Fitting an antibody Fv to a DUF1902 protein

A methionine on a beta strand lay at the heart of the binding site on the target, a DUF1902 domain-containing protein from Betaproteobacteria. It offered an antibody both a hydrophobic side chain to cover and a stretch of backbone to pair with. All structures and binding effects described here were computed, and none was measured.

Target sequence: MNRYCIWFLTPDDEVLRRAEVALDNTIHCHAVLEEIESQLAIDCGLSSVVIMEWKRFEEPAPSPFA

Starting antibody: VH: EVQLVQSGAEVKKPGESLKISCKGSGYDFTDYFIGWVRQMPGKGLEWMGYIDPNKDFKRYSEKFKVQVTISADKSISTAYLQWSSLKASDTAMYYCARQSEESGNNNVLGVWGQGTLVTVSS VL: DIVMTQTPLSLSVTPGQPASISCRSSQSLLEEYQPNSLHWYLQKPGQSPQLLIYEISNRASGVPDRFSGSGSGTDFTLKISRVEAEDVGVYYCMQTFNGLPTFGQGTKVEIK

Here is the predicted structure of the unmutated complex.
Amino acid sequence: MNRYCIWFLTPDDEVLRRAEVALDNTIHCHAVLEEIESQLAIDCGLSSVVIMEWKRFEEPAPSPFA
Amino acid sequence: EVQLVQSGAEVKKPGESLKISCKGSGYDFTDYFIGWVRQMPGKGLEWMGYIDPNKDFKRYSEKFKVQVTISADKSISTAYLQWSSLKASDTAMYYCARQSEESGNNNVLGVWGQGTLVTVSS
Amino acid sequence: DIVMTQTPLSLSVTPGQPASISCRSSQSLLEEYQPNSLHWYLQKPGQSPQLLIYEISNRASGVPDRFSGSGSGTDFTLKISRVEAEDVGVYYCMQTFNGLPTFGQGTKVEIK
């Protein structure tokens, strides 16, 4: 499981937005970015999105409550 | 091999229009952003704007927003920079550059064209 | 409108000696989730620019390990541990913090 922070725009308003996604694979090619764009547009009720930047989260430290 | 090949040098007069090109090869053209950078004679680099050829989405530096048009024709893997009316102050070297594969930021410029020298003089 | 200010603007270095170039932003580039919005380019004489360092400290492919980058917030540094003749050129920092990049004014490095 690979967690990413995604920064994206909509072509209509150019407002930079942020989302967190979890993937089985890494973002290693454009096809993965297109899949994320399609899913983000669906999940947010948007016509389309343009991913501008992505960064993989490092694995979180073990929770102190465990 | 990934390459960006730009159109040749131009000598123009003020008021003339111009469209210069940047042809990408060795990769899927619609997978990467193309940015444009100006370098005036003896000066530093200035970011002008970019295009996402896949979605025909573009953004401009505020300085250049009304001065140039960025476009692409994905059927021939080519990005363009154009002026409707050139000024003497448009004399500069113009570079196109492709988004780096190494960064998760679309504005990190990894592959550069050879540049197009545009000279505008009376 | 993030202004990037480089110092020095010109640097003359004896071969084999270290060099250090500073880049300062007009506002913090620190990002709570991704604080890596600063990159370095080299333009050798008569050539197109080339990516040198991306995301503060990562060397682009083919860049020798004598180049290193560091910094955060508003202050960033490019270091060359031992300057060689092929390192001559103009070095630019560039920010990508808000999706509207800006370059620093450049630092010219020459061999003494």
């Amino acid at each position: 499981m690979n967690r990413y922070c995604i920064w994206f725009l909509t072509p209509d308003d150019e407002v930079l937005r942020r989302a967190e996604v979890a993937l089985d694979n890494t973002i290693h090619c454009h096809a993965v970015l297109e899949e994320i764009e399609s899913q983000l547009a669906i999940d947010c009720g948007l016509s389309s999105v343009v991913i501008m930047e992505w960064k993989r989260f490092e694995e979180p430290a073990p929770s102190p409550f465990a | 091999e990934v390459q960006l090949v730009q159109s040749g040098a131009e000598v123009k007069k003020p008021g003339e229009s111009l469209k210069i090109s940047c042809k990408g090869s060795g990769y899927d053209f619609t997978d990467y952003f193309i940015g444009w950078v100006r370098q005036m004679p003896g000066k530093g680099l200035e970011w002008m704007g970019y295009i996402d050829p896949n979605k025909d989405f573009k953004r401009y530096s505020e300085k250049f927003k009304v001065q140039v048009t960025i476009s692409a024709d994905k059927s021939i893997s080519t990005a363009y920079l154009q002026w409707s009316s050139l000024k003497a102050s448009d004399t500069a070297m113009y570079y196109c550059a492709r988004q780096s594969e190494e960064s998760g930021n679309n504005n990190v410029l990894g592959v550069w064209g050879q540049g197009t020298l545009v000279t505008v003089s009376s | 409108d993030i202004v990037m200010t480089q110092t020095p603007l010109s640097l003359s270095v004896t071969p084999g000696q270290p060099a250090s170039i500073s880049c300062r932003s007009s506002q913090s580039l620190l990002e709570e989730y991704q604080p890596n919005s600063l990159h370095w380019y080299l333009q050798k004489p008569g050539q197109s620019p080339q990516l040198l360092i991306y995301e503060i400290s990562n060397r682009a492919s083919g860049v020798p390990d004598r180049f290193s980058g560091s910094g955060s917030g508003t202050d960033f540094t490019l270091k060359i541990s031992r300057v060689e003749a092929e390192d001559v050129g103009v070095y630019y920092c560039m920010q990508t913090f808000n999706g509207l990049p800006t370059f620093g004014q450049g630092t010219k490095v020459e061999i003494k």

HC and LC denote the antibody's heavy and light chains, each numbered sequentially. At the start, HC F33, Y50 and N106 surrounded that methionine, target M52, while CDR-H3 hydrogen-bonded along its strand. Each mutant was made from the best design so far, the incumbent, and compared with it.

HC G104N + LC Y33F + LC Q34V was predicted to leave stability about the same. In CDR-H3, the asparagine kept glycine's backbone bond to target W54 and added hydrogen bonds and packing there. In CDR-L1, the phenylalanine gained target C5 and W7, but the valine lost a hydrogen bond to target E53. Gains and losses may have cancelled.

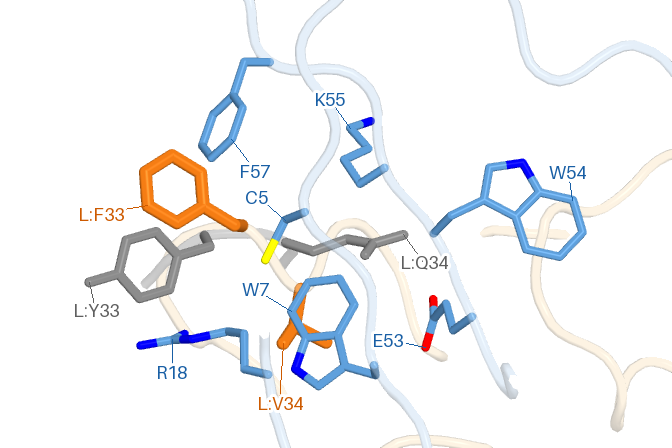
LC Y33F + LC Q34V near target W7, E53 and F57, with old side chains gray, new ones orange and target residues blue. Throughout, dashed lines are the polar contacts of just the one model drawn; the discussion ignores those that don't recur across predictions.

HC D31T + HC Y50V + LC Q34Y was predicted to destabilize the complex. The pose shifted: the threonine traded target H30 for C29, the valine lost target M52, and the new tyrosine left target W7 and E53 for K55, R56 and F57. Uncovering the methionine was a plausible cost, although no change was tested alone.

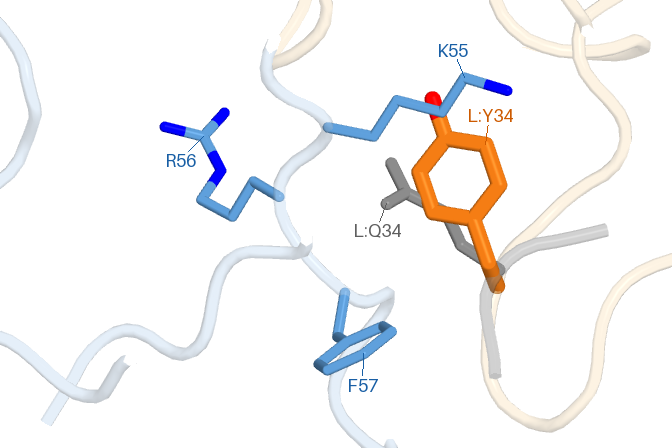
LC Q34Y beside target K55, R56 and F57, with the old binder laid onto the new pose.

LC Y33F alone had little predicted effect. Either ring rested against target F57, suggesting that the hydroxyl was dispensable.

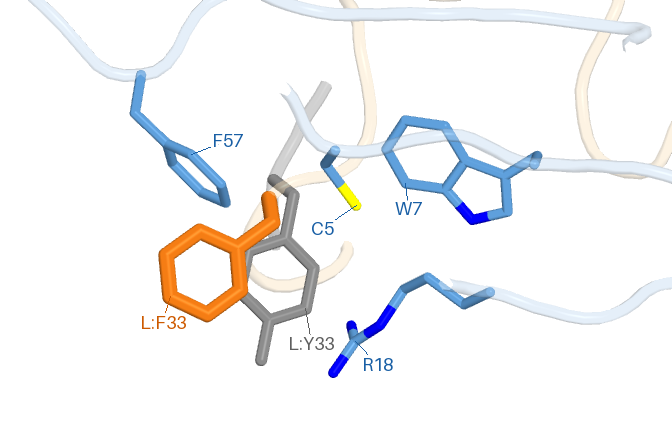
LC Y33F among target C5, W7, R18 and F57.

With LC Q34E, predicted stability hardly moved. Glutamine had lain against target W7 and hydrogen-bonded to target E53, whereas glutamate made a backbone hydrogen bond with target K55. The original contacts appeared replaceable.

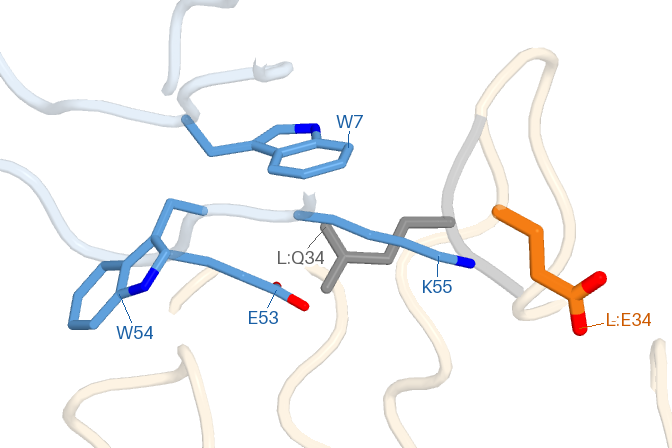
LC Q34E near target W7, E53 and K55.

HC S103P + HC G104T + LC E55D was predicted to destabilize the complex severely. The serine had only grazed target W54, the glycine had bonded to its backbone, and the CDR-L2 glutamate had lacked a steady partner. No reliable pose emerged, so new contacts could not be read. Proline and threonine both restrict the backbone and may have distorted CDR-H3.

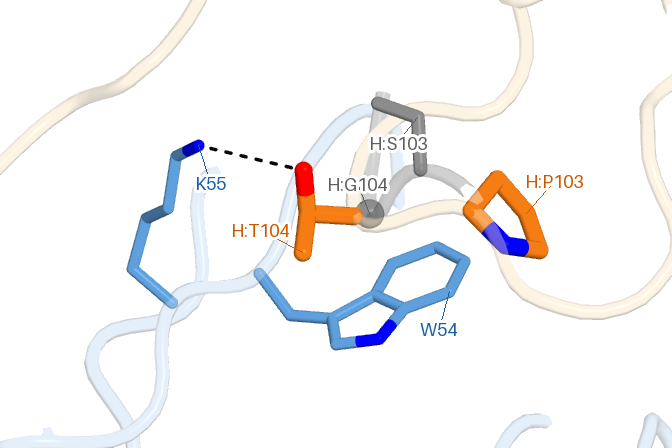
HC S103P + HC G104T with target W54 and K55.

HC N106W was predicted neither to stabilize nor to destabilize the complex. Tryptophan preserved the bonds to the backbone of target I51 and M52 and extended the packing to target L33 and W54. This CDR-H3 position apparently had room for a large side chain, though bulk alone brought no advantage.

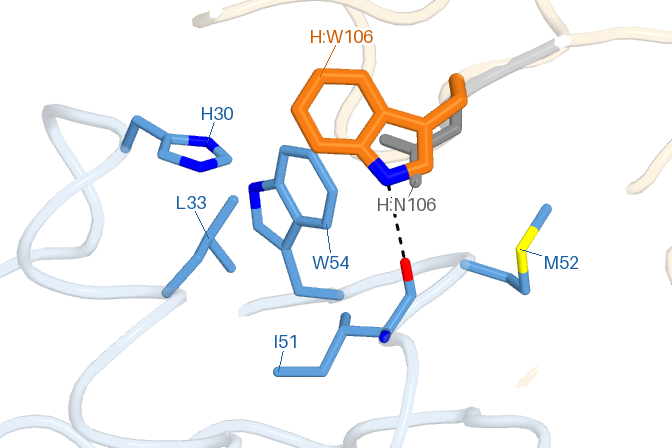
HC N106W beside target L33, I51, M52 and W54.

LC G99A was predicted to stabilize the complex, and this mutant became the incumbent. The CDR-L3 glycine had made no lasting contact, whereas alanine reached target L9. Elsewhere, HC R59 gained hydrogen bonds to the backbone of target T10 and D13, and framework residue HC K65 formed a salt bridge with target E14, although HC F57 lost target P11. The added methyl group may have filled a small hydrophobic gap and settled the neighboring contacts.

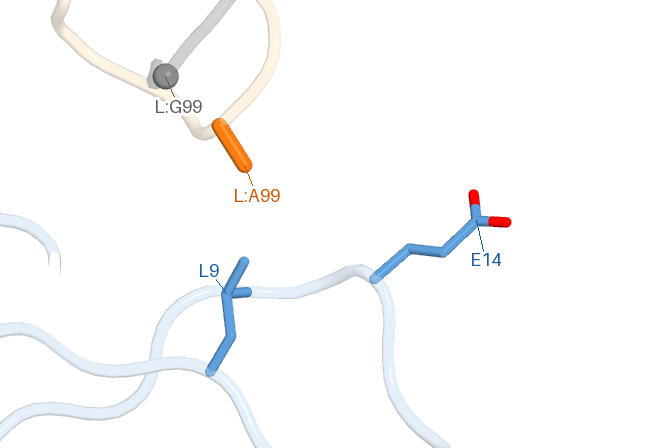
LC G99A near target L9 and E14.

LC E31D made no appreciable difference to predicted stability and was not kept. The shorter CDR-L1 acid turned a glancing contact with target R18 into a salt bridge. However, LC E32 lost its backbone hydrogen bond with that arginine, and the loop's packing rearranged, perhaps offsetting the gain.

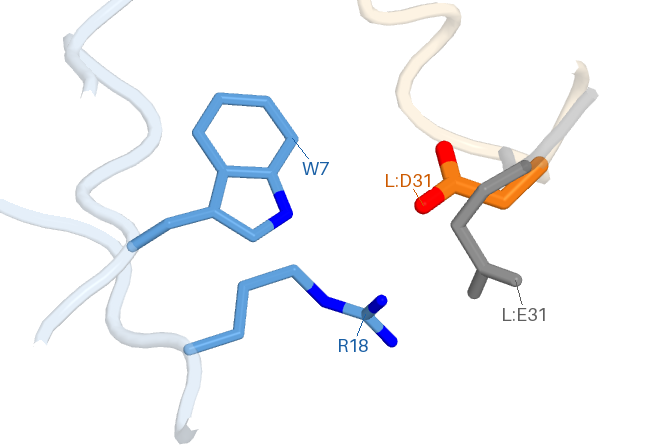
LC E31D beside target W7 and R18.

For HC N54G + HC F57I + LC Y33F, the prediction was strong destabilization. In CDR-H2, glycine gave up a hydrogen bond to target E34, and isoleucine merely brushed target V50 where phenylalanine had covered both L9 and V50. The recently gained bonds of HC R59 and K65 also vanished. Since LC Y33F had been neutral alone, suspicion fell on the HC changes.

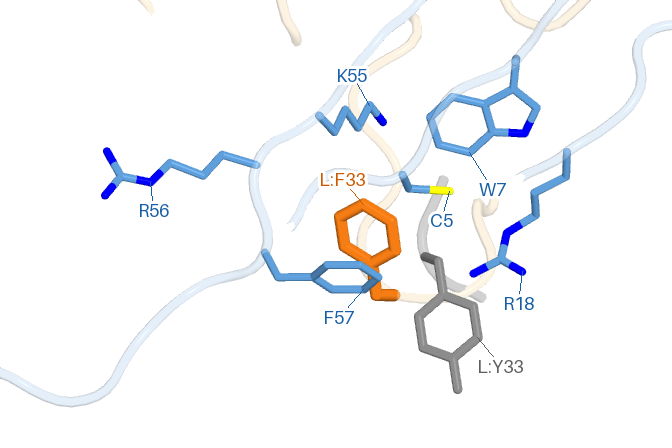
LC Y33F among target C5, W7, K55 and F57.

LC Y33G left the complex about as stable in the prediction, so the incumbent stayed. Removing the ring sacrificed packing against target C5 and F57, but glycine made a backbone hydrogen bond with target W7. An aromatic side chain seemed unnecessary here.

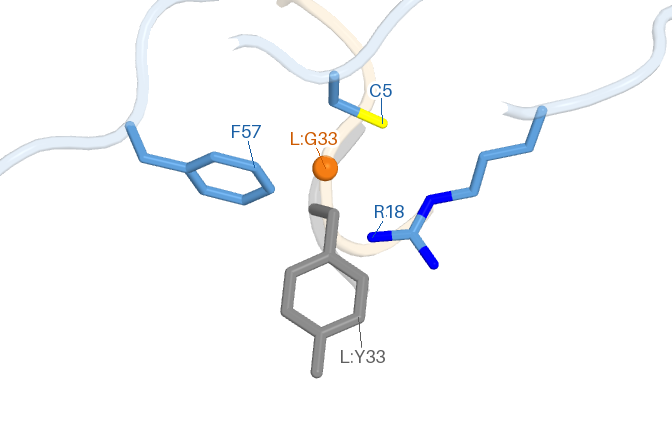
LC Y33G near target C5, R18 and F57.

LC F97L was predicted to destabilize the complex. The CDR-L3 phenylalanine had scarcely reached target L16, and leucine made no steady contact, so direct interactions explained little. LC P35 lost its packing against target E53 and K55, hinting that the ring had supported the neighboring loop.

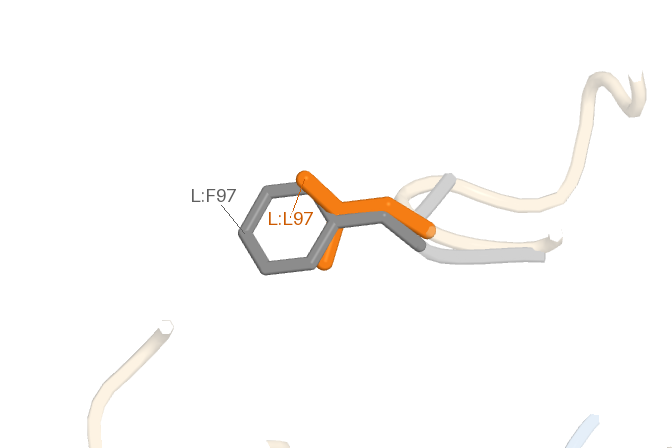
LC F97L, with no target residue near enough to draw.

HC N105Y was predicted to destabilize the complex greatly. Asparagine had both touched and hydrogen-bonded to target E53, while tyrosine kept only the packing. More distant hydrogen bonds to target T10 and R18 disappeared too. A compact amide probably suited this CDR-H3 position because it placed a donor at the right distance from the carboxylate.

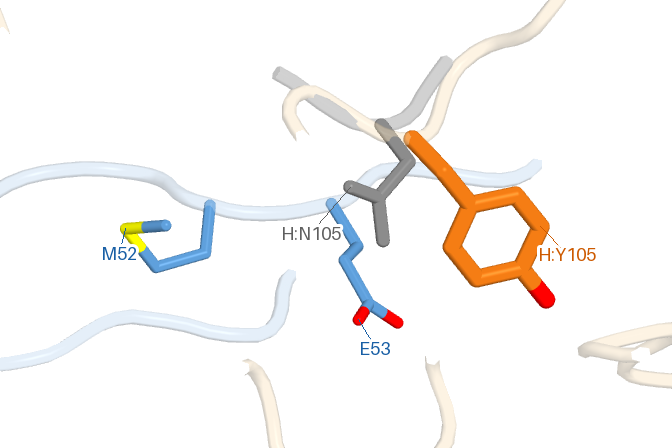
HC N105Y beside target M52 and E53.

HC F57H + HC S103F + LC A99L brought a large predicted destabilization. Previously, HC F57 had covered target L9 and V50, HC S103 had skimmed target W54, and LC A99 had touched target L9. The mutant gave no trustworthy pose. A more polar ring on a hydrophobic patch, or crowding by either enlarged side chain, could have been responsible.

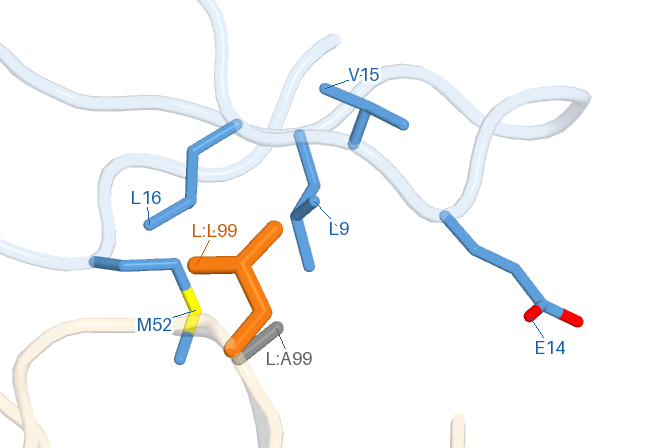
LC A99L near target L9, E14 and L16, with the mutant laid onto the earlier design's pose.

HC R59T was predicted to destabilize the complex. The CDR-H2 arginine had leaned on target L9 and hydrogen-bonded to the backbone of target T10 and D13. Threonine reached none of them, and the HC K65 salt bridge and LC A99 packing were also lost. Arginine's length and multiple donors seemed well matched to this target loop.

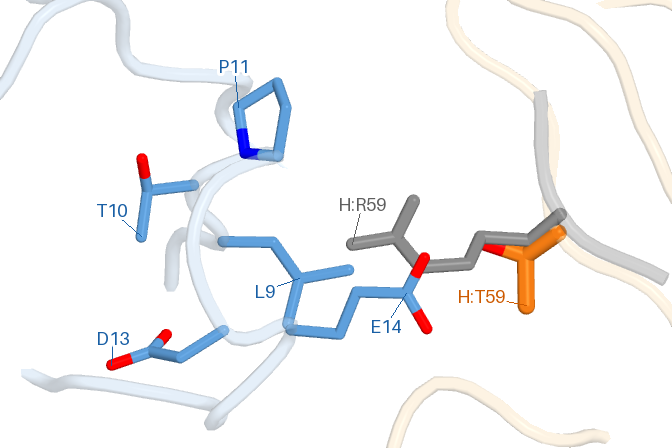
HC R59T near target L9, T10, D13 and E14.

HC D52Y + HC N106R + LC Y33G was predicted to stabilize the complex, and all three changes passed into the new incumbent. In CDR-H2, tyrosine replaced a negative charge close to target E37 and packed against target V50. The arginine retained the bonds to the backbone of target I51 and M52, while adding a salt bridge to target E37 and packing against target W54. LC G33 made only fleeting contacts. Elsewhere, HC K55 bonded to the backbone of target V49 and HC F57 regained target P11, while LC A99 lost target L9.

Because LC Y33G had been neutral alone, as had extra bulk at HC 106, better charge matching around target E37 was an attractive explanation. Neither HC change was isolated, however, so neither could take the credit.

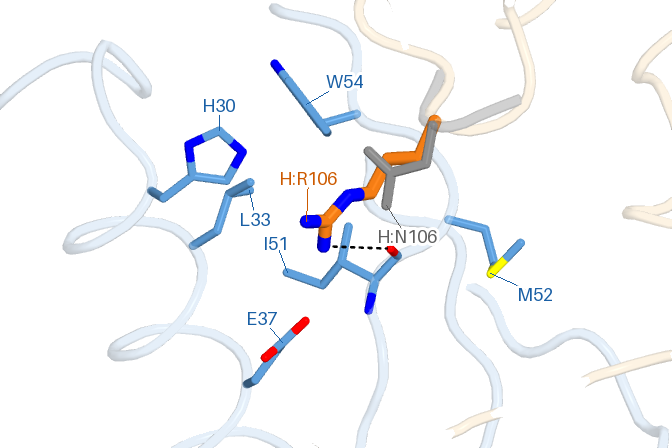
HC N106R among target E37, I51, M52 and W54.

With HC G104L + HC N105R + LC E32Q, the complex was predicted to be far less stable. Leucine touched target W54 but lost glycine's backbone bond, and arginine exchanged the hydrogen bond to target E53 for a salt bridge. LC position 32 remained peripheral. The earlier mutant carrying HC G104N had kept that backbone bond and been tolerated, so disrupted strand pairing, or excess bulk at HC 105, seemed likelier than a strict need for glycine.

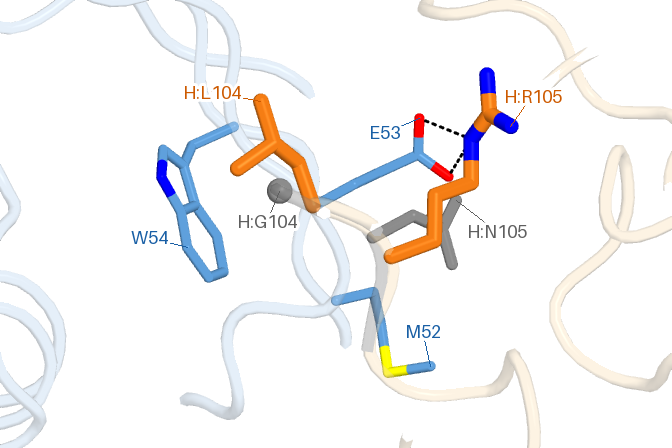
HC G104L + HC N105R along target M52, E53 and W54.

HC F57I on its own was predicted to destabilize the complex sharply. Isoleucine still contacted target L9, P11 and V50 and even added T10, but HC N54 lost its hydrogen bond to target E34. The contacts hardly explained so large an effect, although a flat ring may have fitted this surface better than a branched chain.

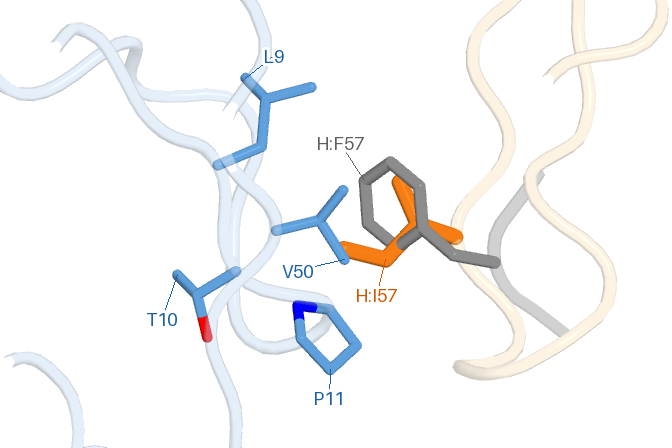
HC F57I against target L9, T10, P11 and V50.

The best design overall carried HC D52Y + HC N106R + LC Y33G + LC G99A. It was predicted to form a far more stable complex than the starting antibody, with a confidently modelled interface.

Final antibody: VH: EVQLVQSGAEVKKPGESLKISCKGSGYDFTDYFIGWVRQMPGKGLEWMGYIYPNKDFKRYSEKFKVQVTISADKSISTAYLQWSSLKASDTAMYYCARQSEESGNRNVLGVWGQGTLVTVSS VL: DIVMTQTPLSLSVTPGQPASISCRSSQSLLEEGQPNSLHWYLQKPGQSPQLLIYEISNRASGVPDRFSGSGSGTDFTLKISRVEAEDVGVYYCMQTFNALPTFGQGTKVEIK

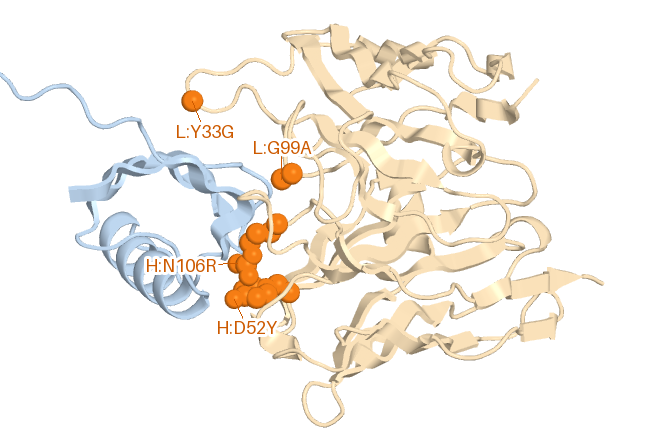
The whole final complex, with the target pale blue, the binder pale orange and side chains that differ from the start as orange spheres.

The predictions favored a binder whose CDR-H3 paired with the target strand from I51 to W54 through the backbone at HC 104 and 106, with a compact hydrogen-bonding asparagine at HC 105. Aromatic rings at HC 33, 50, 52 and 57 covered the hydrophobic patch of target L9, P11, V50 and M52. Around it, the preferred design placed positive charges at HC 55 and 106 toward target E37, a long arginine at HC 59 against the target loop, and a small alanine at LC 99.

CDR-L1 tolerated varied side chains at LC 31, 33 and 34. The predictions argued against replacing the rings of HC F57 or LC F97 with branched chains, shortening HC R59 or enlarging HC N105. Less certainly, since the evidence came from combined changes, they also disfavored disturbing the CDR-H3 backbone, uncovering target M52 or leaving an acid beside target E37.